Mutations in a minibinder against a Fabales glutathione S-transferase

An arginine set among hydrophobic side chains marks this largely helical site on a glutathione S-transferase from the plant order Fabales. The binder is a helical minibinder of 80 residues. All structures and binding outcomes here come from computation, and none has been measured.

Target sequence: MASNQEEVVLLGVIRSPFVCRVKIALKLKGVEYKYVEEDLSNKSDLLLKYNPVHKKVPVFVHNGKPIAESLVIVEYIDNIWKHNPILPSDPYQRALARFWSKFIDDKVVVAAWTAVFTVDEKEREKNSEESLEALQFLENER

Starting binder: SKNKFIYIMSALTVIFRAMKSSEKKEELIDAFMKAVKKMAKDGDDDEGHKEFADALEKIADKEDGPLSEVLKDLAEELRQ

Predicted complex (target, then binder):
């Protein structure tokens, strides 16, 4: 038995930054999808305290086949719907794009997260400087 | 409200990759840096969201197609 011809489902949690990446990729491709809200309420306080990275969502289901990890999903979307490419075709440039995605996650997003949730003004300004330094490095390597 | 900025920021990785113009990429980075500086001084507030949203719309007006639409959608989300 074949699945429905256009099963495109995104499982996520509202306000997940990683789910947002997938929603944007689908919008860039003009792909319609069904969104299913997951319930992670038992871990919400722990997730905020532990790490902003959500390991369980997003999950992208394409014709019955589930795929996890937001940037893996974005690449899958980019490979299936080839118009308006998100990643370059050249292998070296693709590797650099992946490197800078990890750099952004590890340095820029974490520093900005800390700045948003830090009450002390001195500490907040320090974390902002770290974000700015990371972005300047990224700009110099483009 | 506090999570809106982080929500949008993780999306910028995909947008940054999709942009082809070095000038527009620099403009996005500048808007982001300005938003982070304001947050560091004043905290995460509606004025900072509005300023970042205004910057995203300016970039969107220079883009065509779905990237422009995505930038406008993100700006609208920041304003709410």
């Amino acid at each position: 038995m074949a699945s429905n011809q256009e099963e495109v489902v995104l499982l996520g949690v509202i306000r997940s930054p990683f789910v947002c990446r997938v929603k944007i990729a689908l919008k860039l491709k003009g792909v319609e999808y069904k969104y299913v809200e997951e319930d992670l309420s038992n871990k919400s306080d722990l997730l905020l305290k532990y790490n902003p990275v959500h390991k369980k969502v997003p999950v992208f289901v394409h014709n019955g086949k589930p795929i996890a990890e937001s940037l893996v999903i974005v690449e899958y979307i980019d490979n299936i719907w080839k118009h308006n490419p998100i990643l370059p075709s050249d292998p070296y440039q693709r590797a650099l794009a992946r490197f800078w995605s990890k750099f952004i996650d590890d340095k820029v997003v974490v520093a900005a997260w800390t700045a948003v949730f830090t009450v002390d003004e001195k500490e907040r300004e320090k974390n902002s400087e770290e974000s700015l330094e990371a972005l300047q490095f990224l700009e110099n390597e483009r | 409200s506090k999570n809106k900025f982080i929500y949008i920021m993780s999306a910028l990785t995909v947008i940054f990759r999709a942009m082809k113009s070095s000038e527009k990429k620099e403009e996005l980075i500048d808007a982001f840096m300005k938003a982070v500086k304001k947050m560091a001084k004043d905290g995460d507030d509606d004025e900072g969201h509005k300023e970042f949203a205004d910057a995203l719309e300016k970039i969107a007006d220079k883009e065509d197609g779905p990237l422009s639409e995505v930038l406008k959608d993100l700006a609208e989300e920041l304003r709410q």

That arginine is target Arg21, and the binder's first helix lies across it. The second helix meets the target from Val108 to Arg142, and the fourth covers target Ile24, Lys27 and Leu28. Every mutation is in the binder. Each variant is built on and compared with the reference, the leading design at that point.

1. Once leucine is in place of Ala11, isoleucine in place of Ala18 and glutamate in place of Ser22, the binder is predicted to grip the target far more loosely than the reference does. In the reference, Ala11 rests against target Ile24, Ala18 grazes target Leu28 and Ile86, and Ser22 grazes target Arg142. The variant cannot be placed reliably on the target. Enlarging the alanines may crowd the first helix, but no single mutation can be blamed. All are dropped.

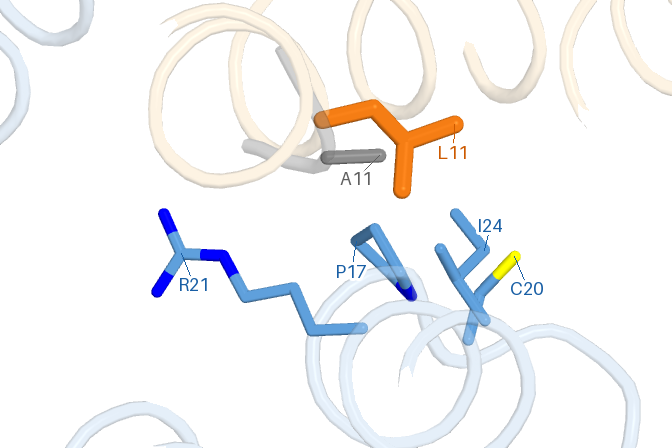
Leucine in place of binder Ala11 near target Pro17, Cys20, Arg21 and Ile24, with the old side chain gray, the new one orange and target residues blue. Each close-up shows one of several predicted models, with close polar atoms joined by dashes; the text follows the consensus of the predictions, so the two can differ.

2. In the variant with phenylalanine in place of Tyr7, arginine in place of Val70 and glutamate in place of Asp73, predicted recognition of the target is much poorer. Tyr7 originally lies against target Arg15, Ser16 and Cys20. Val70 touches target Ile24, Lys27 and Leu28, and Asp73 forms a salt bridge with that lysine. No dependable bound structure emerges. An arginine beside the target's lysine could be unfavorable, though the lost hydroxyl or longer acid may also matter. The reference stands.

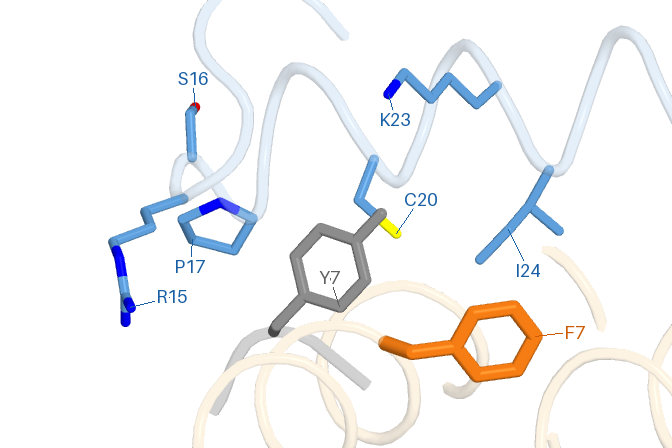
Phenylalanine in place of binder Tyr7, with target Arg15, Ser16, Pro17 and Cys20.

3. Next to the reference, the variant with methionine in place of Asn3, leucine in place of Val14 and serine in place of Asp42 is predicted to bind far worse. Val14 nestles among target Arg21, Ile24 and Ile86, and leucine additionally reaches target Ala25 and Val74. Position 3 trades a glancing contact with target Phe117 for one with target Arg15, while position 42 makes no lasting contact either way. Leucine may overfill its pocket, but its effect is not isolated. None is kept.

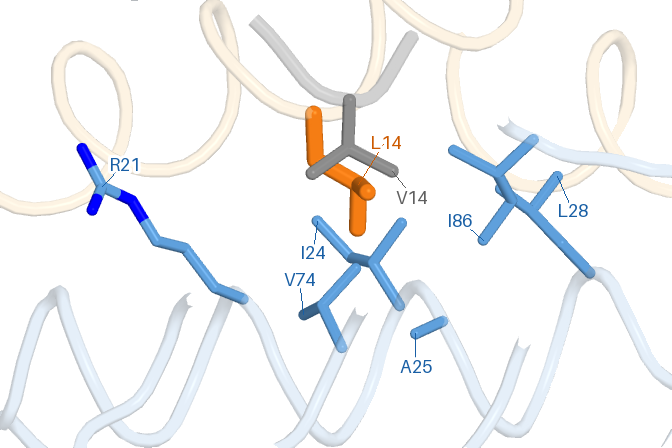
Leucine in place of binder Val14, with target Arg21, Ile24, Ala25, Val74 and Ile86.

4. According to the prediction, the variant with alanine in place of Val14 binds far worse than the reference. Removing just the valine's methyl groups leaves the binder without a reliable placement. Their fit among target Arg21, Ile24 and Ile86 therefore appears to anchor the first helix. Together with the leucine variant, this suggests a pocket suited to valine's size and shape. Val14 stays.

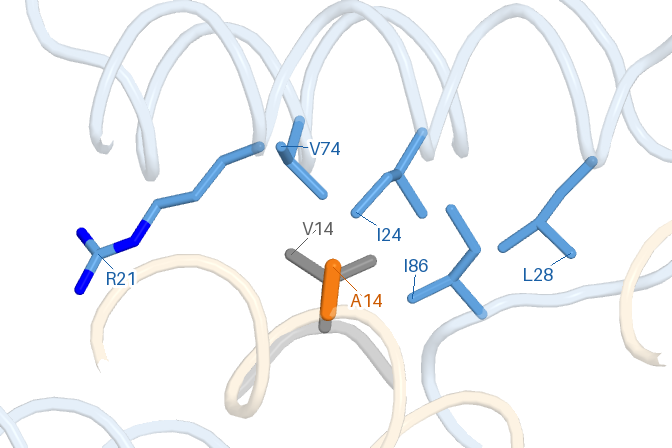
Alanine in place of binder Val14, with target Arg21, Ile24, Leu28, Val74 and Ile86.

5. Putting leucine in place of Lys20, histidine in place of Leu67 and phenylalanine in place of Glu69 is predicted to make the binder stick much less tightly. In the reference, Leu67 contacts target Leu28, Glu69 brushes target Lys27, and the loop residue Lys20 has no consistent partner. The modelled complex is too uncertain to give new contacts. Losing a leucine pairing and an acid near a lysine could each contribute. The set is discarded.

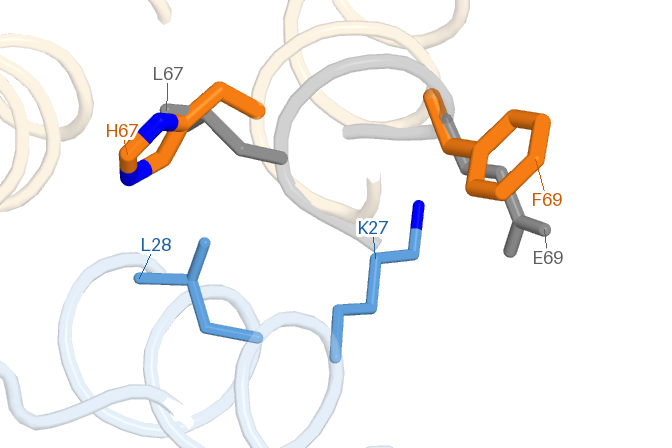
Histidine in place of binder Leu67 and phenylalanine in place of Glu69, with target Lys27 and Leu28.

6. With threonine in place of Val70, the complex is predicted to form less readily. Threonine keeps the contact with target Ile24 but loses target Lys27 and Leu28, and contacts shift along the first and second helices. The two side chains have nearly the same shape, so the likely cost is a hydroxyl where a methyl served a hydrophobic patch. That reading also fits the earlier variant containing Arg70. Valine is retained.

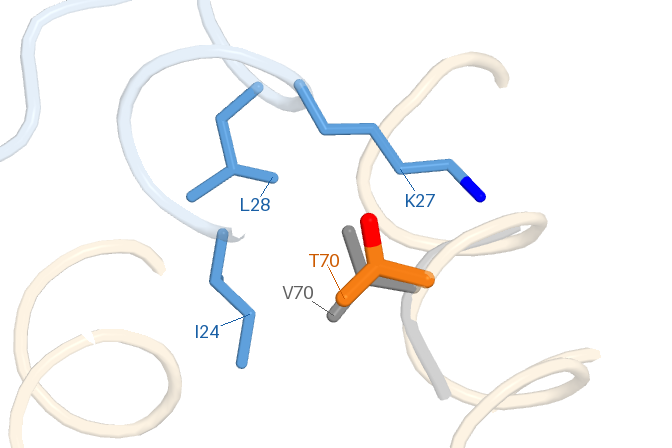
Threonine in place of binder Val70, with target Ile24, Lys27 and Leu28.

7. Once arginine is in place of Met33, the binder is expected to grip the target more tightly than the reference does. Methionine lies against target Leu132 and Leu135, whereas arginine forms a salt bridge with target Glu139. Binder Ile29 takes up contact with target Leu135, and binder Lys20 gains a hydrogen bond to the backbone of target Pro85. A long cation seems to suit this edge, where hydrophobic surface gives way to an acid. This variant becomes the reference.

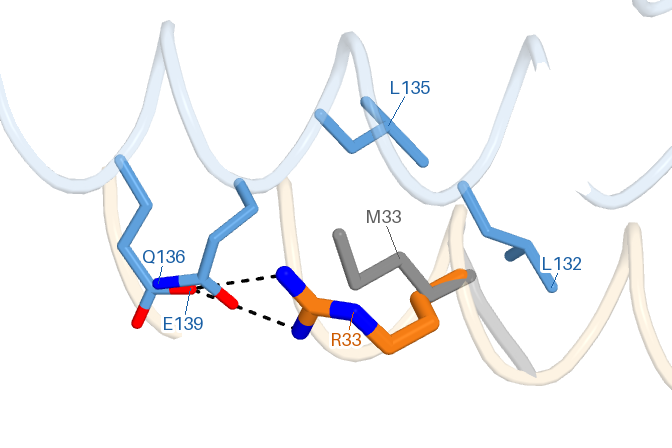
Arginine in place of binder Met33, with target Leu132, Leu135, Gln136 and Glu139.

8. In the variant with aspartate in place of Ser10, serine in place of Thr13 and glycine in place of Ala18, computed recognition is much poorer. Ser10 touches target Pro17 and hydrogen-bonds through the backbone with target Arg21. Aspartate makes a salt bridge with that arginine but also sits close to target Asp105. Position 13 exchanges target Leu71 and Ser101 for Ile104, and position 18 loses its faint contacts. Repulsion between the acids is a plausible cause, as is a first helix loosened by glycine. None carries forward.

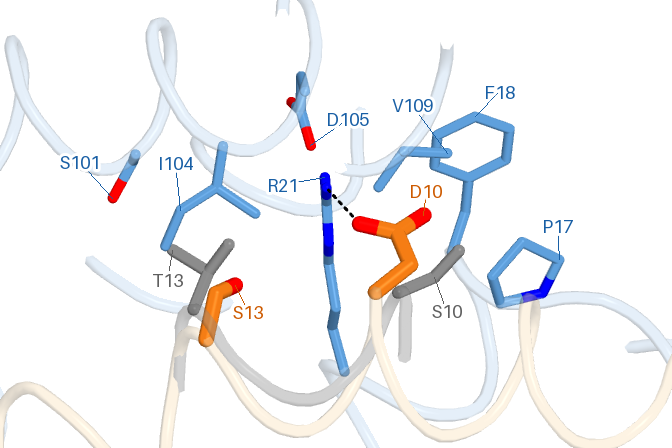
Aspartate in place of binder Ser10 and serine in place of Thr13, with target Pro17, Arg21, Ser101, Ile104 and Asp105.

9. Next to the reference, the variant with glutamine in place of Ser22 is predicted to bind about equally well. Serine only skims target Arg142, and the longer glutamine settles against it, while binder Ala40 loses target Glu125. Extra contact with a flexible side chain at the rim appears to be worth little. Ser22 remains.

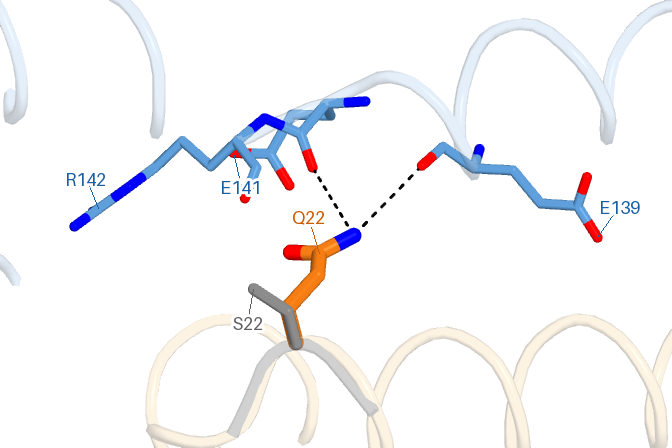
Glutamine in place of binder Ser22, with target Glu139, Glu141 and Arg142.

10. According to the prediction, the variant with tryptophan in place of Ser10 binds much as the reference does. It preserves the contact with target Pro17 and the backbone hydrogen bond with target Arg21, and the ring adds target Phe18, Asp105 and Val109. However, binder Val36, Met39 and Ala40 lose contacts with target Leu132, Arg124 and Glu125, respectively. There is room for bulk, but losses along the second helix may offset the gain. The mutation is not adopted.

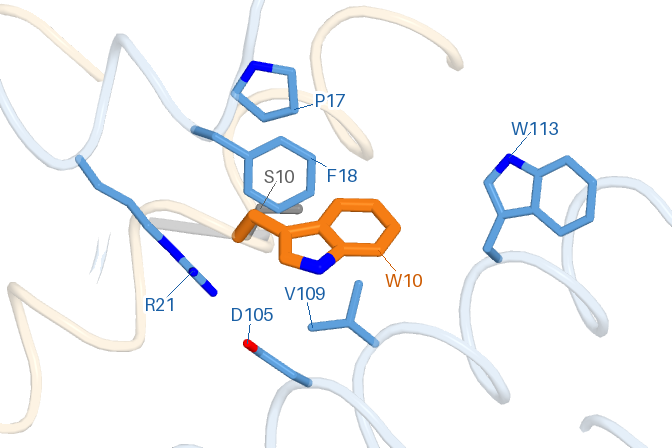
Tryptophan in place of binder Ser10, with target Pro17, Phe18, Arg21, Asp105 and Val109.

11. Putting phenylalanine in place of Ile6 is predicted to leave the binder sticking about as before. Isoleucine touches target Trp113 and Val116, and phenylalanine keeps the tryptophan while swapping the valine for target Pro17. Binder Lys2 gains target Phe117, but binder Met39 and Ala40 again lose contacts. This nonpolar surface seems to accept either an aliphatic or an aromatic partner. Ile6 is kept.

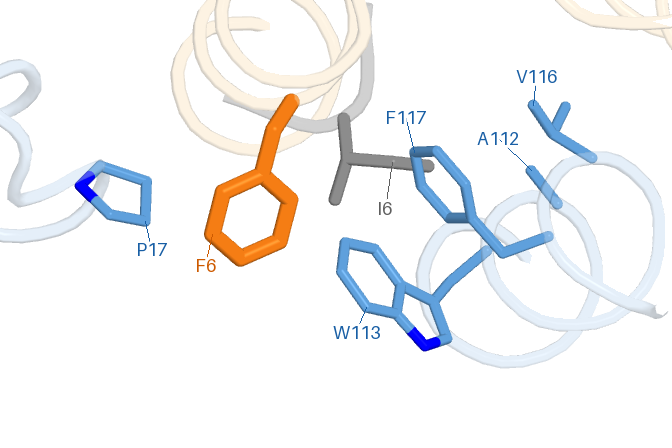
Phenylalanine in place of binder Ile6, with target Pro17, Trp113, Val116 and Phe117.

12. With phenylalanine in place of Pro66, the complex is expected to form less readily. Proline touches target Leu28, while the aromatic ring spreads over target Lys27 through Gly30. The second helix loses the same contacts as in the Trp10 variant, so those losses alone do not explain the decline. Proline may help shape the fourth helix, and the added surface is largely polar. The reference is unchanged.

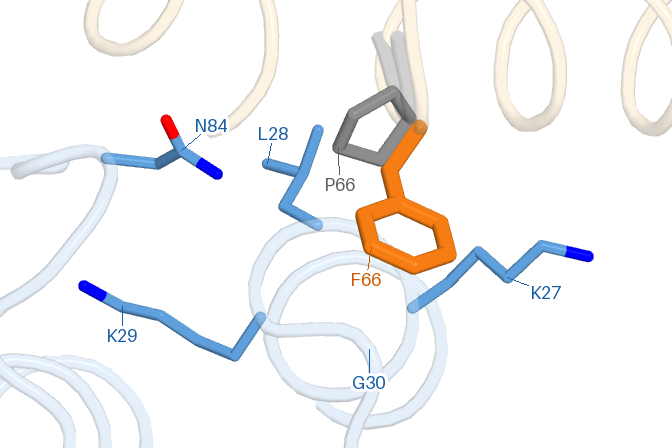
Phenylalanine in place of binder Pro66, with target Lys27, Leu28, Lys29 and Gly30.

13. Once glycine is in place of Ser10, the binder is predicted to grip more tightly than the reference does. The backbone hydrogen bond with target Arg21 survives. Position 10 and binder Tyr7 both lose target Pro17, while binder Val14 gains target Ala25. These contacts do not clearly explain the gain. The helix may seat slightly differently, but since tryptophan is tolerated, simple crowding is an unlikely explanation. Gly10 joins Arg33 in the reference.

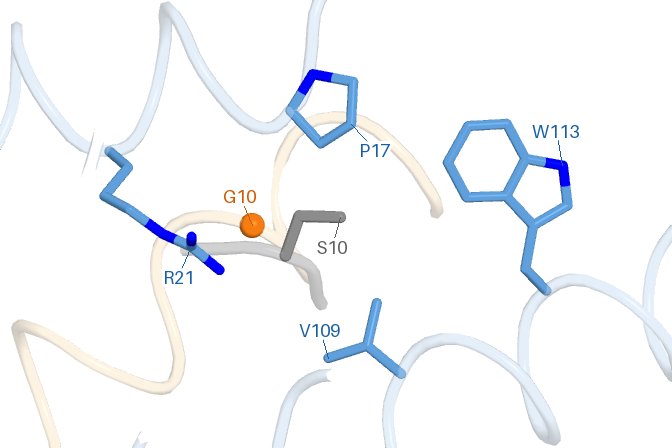
Glycine in place of binder Ser10, with target Pro17, Arg21, Val109 and Trp113.

14. In the variant with isoleucine in place of Val36, predicted recognition is better. Valine touches target Leu132, and isoleucine holds that contact while extending to target Ser131. Binder Met39 also comes against target Arg124, although binder Val14 loses target Ala25. The extra carbon probably fills space between the helices while preserving valine's branched, hydrophobic character. Ile36 is carried forward.

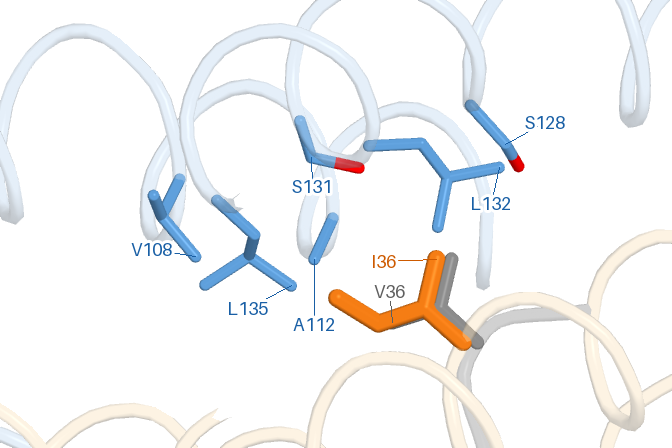
Isoleucine in place of binder Val36, with target Ser128, Ser131, Leu132 and Leu135.

15. Next to the reference, the variant with valine in place of Ala40 is predicted to bind worse. Ala40 rests against target Glu125 and makes a backbone hydrogen bond with target Arg124. Valine gives up both, touching target Ala115 and Ser128 instead. The first helix also changes contacts, including loss of the hydrogen bond from binder Thr13 to target Asp105. A branched side chain here may shift the whole binder. Alanine stays.

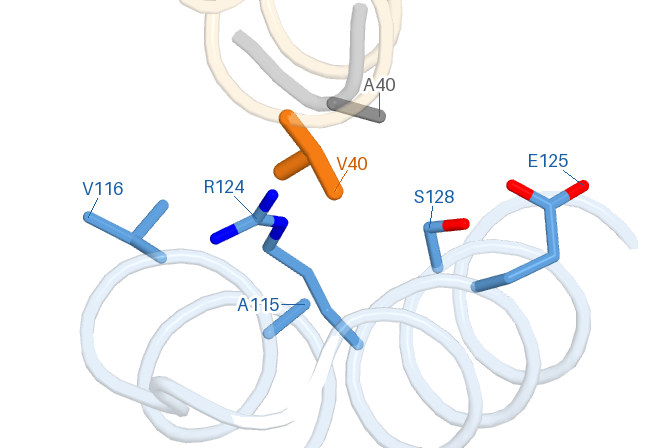
Valine in place of binder Ala40, with target Ala115, Arg124, Glu125 and Ser128.

16. According to the prediction, the variant with proline in place of Thr13, alanine in place of Arg17 and phenylalanine in place of Asp30 binds better than the reference. Proline retains target Ser101 and adds target Ile104, giving up threonine's hydrogen bond to target Asp105. Alanine loses arginine's hydrogen bond to target Ser101 and only brushes target Ile86 and Leu87, while binder Lys20 gains a hydrogen bond to the backbone of target Ile86. Phe30 meets target Glu139, where aspartate had no stable contact, and binder Glu26 is no longer close to that acid. Less negative charge near target Glu139 may help, but the credit cannot be divided. All three mutations are kept.

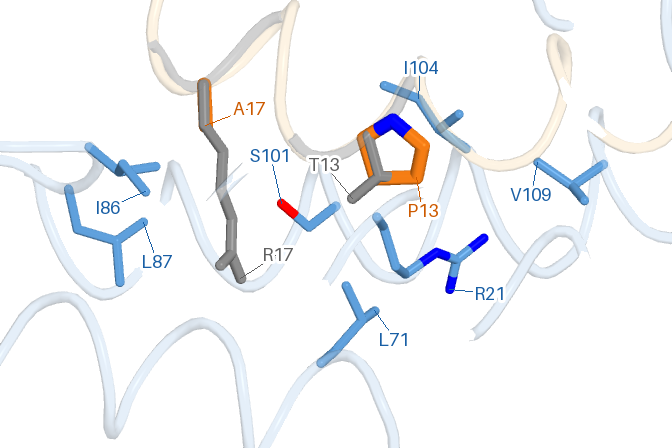
Proline in place of binder Thr13 and alanine in place of Arg17, with target Ile86, Leu87, Ser101 and Ile104.

This last variant is the best overall, carrying Gly10, Pro13, Ala17, Phe30, Arg33 and Ile36. It is predicted to bind far better than the starting design, with a confidently modelled interface.

Final binder: SKNKFIYIMGALPVIFAAMKSSEKKEELIFAFRKAIKKMAKDGDDDEGHKEFADALEKIADKEDGPLSEVLKDLAEELRQ

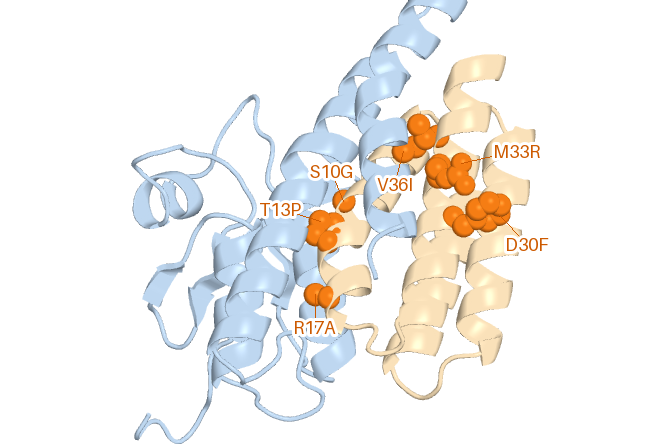
The whole final complex, with the target pale blue, the binder pale orange and side chains that differ from the start as orange spheres.

The predictions favor a hydrophobic core built on binder Val14, among target Arg21, Ile24 and Ile86, and binder Val70, against target Ile24, Lys27 and Leu28. On the first helix, they accept isoleucine or phenylalanine at position 6 beside target Trp113 and prefer glycine at position 10, whose backbone bonds with target Arg21. On the second, they favor isoleucine at 36 against target Leu132, a small residue at 40 beside target Arg124, and arginine at 33 facing target Glu139. Binder Pro13, Ala17 and Phe30 are supported only as a group. Salt bridges from binder Asp73 and Glu77 to target Lys27 and Arg15 complete the modelled rim, though neither is tested alone.

The predictions argue against shrinking binder position 14, making 70 polar, adding a branched side chain at 40 or replacing Pro66 with a bulky ring. Less certainly, they disfavor enlarging position 14 and placing acids near target Asp105 or Glu139. Throughout, they reward a close fit more consistently than a wider spread of contacts.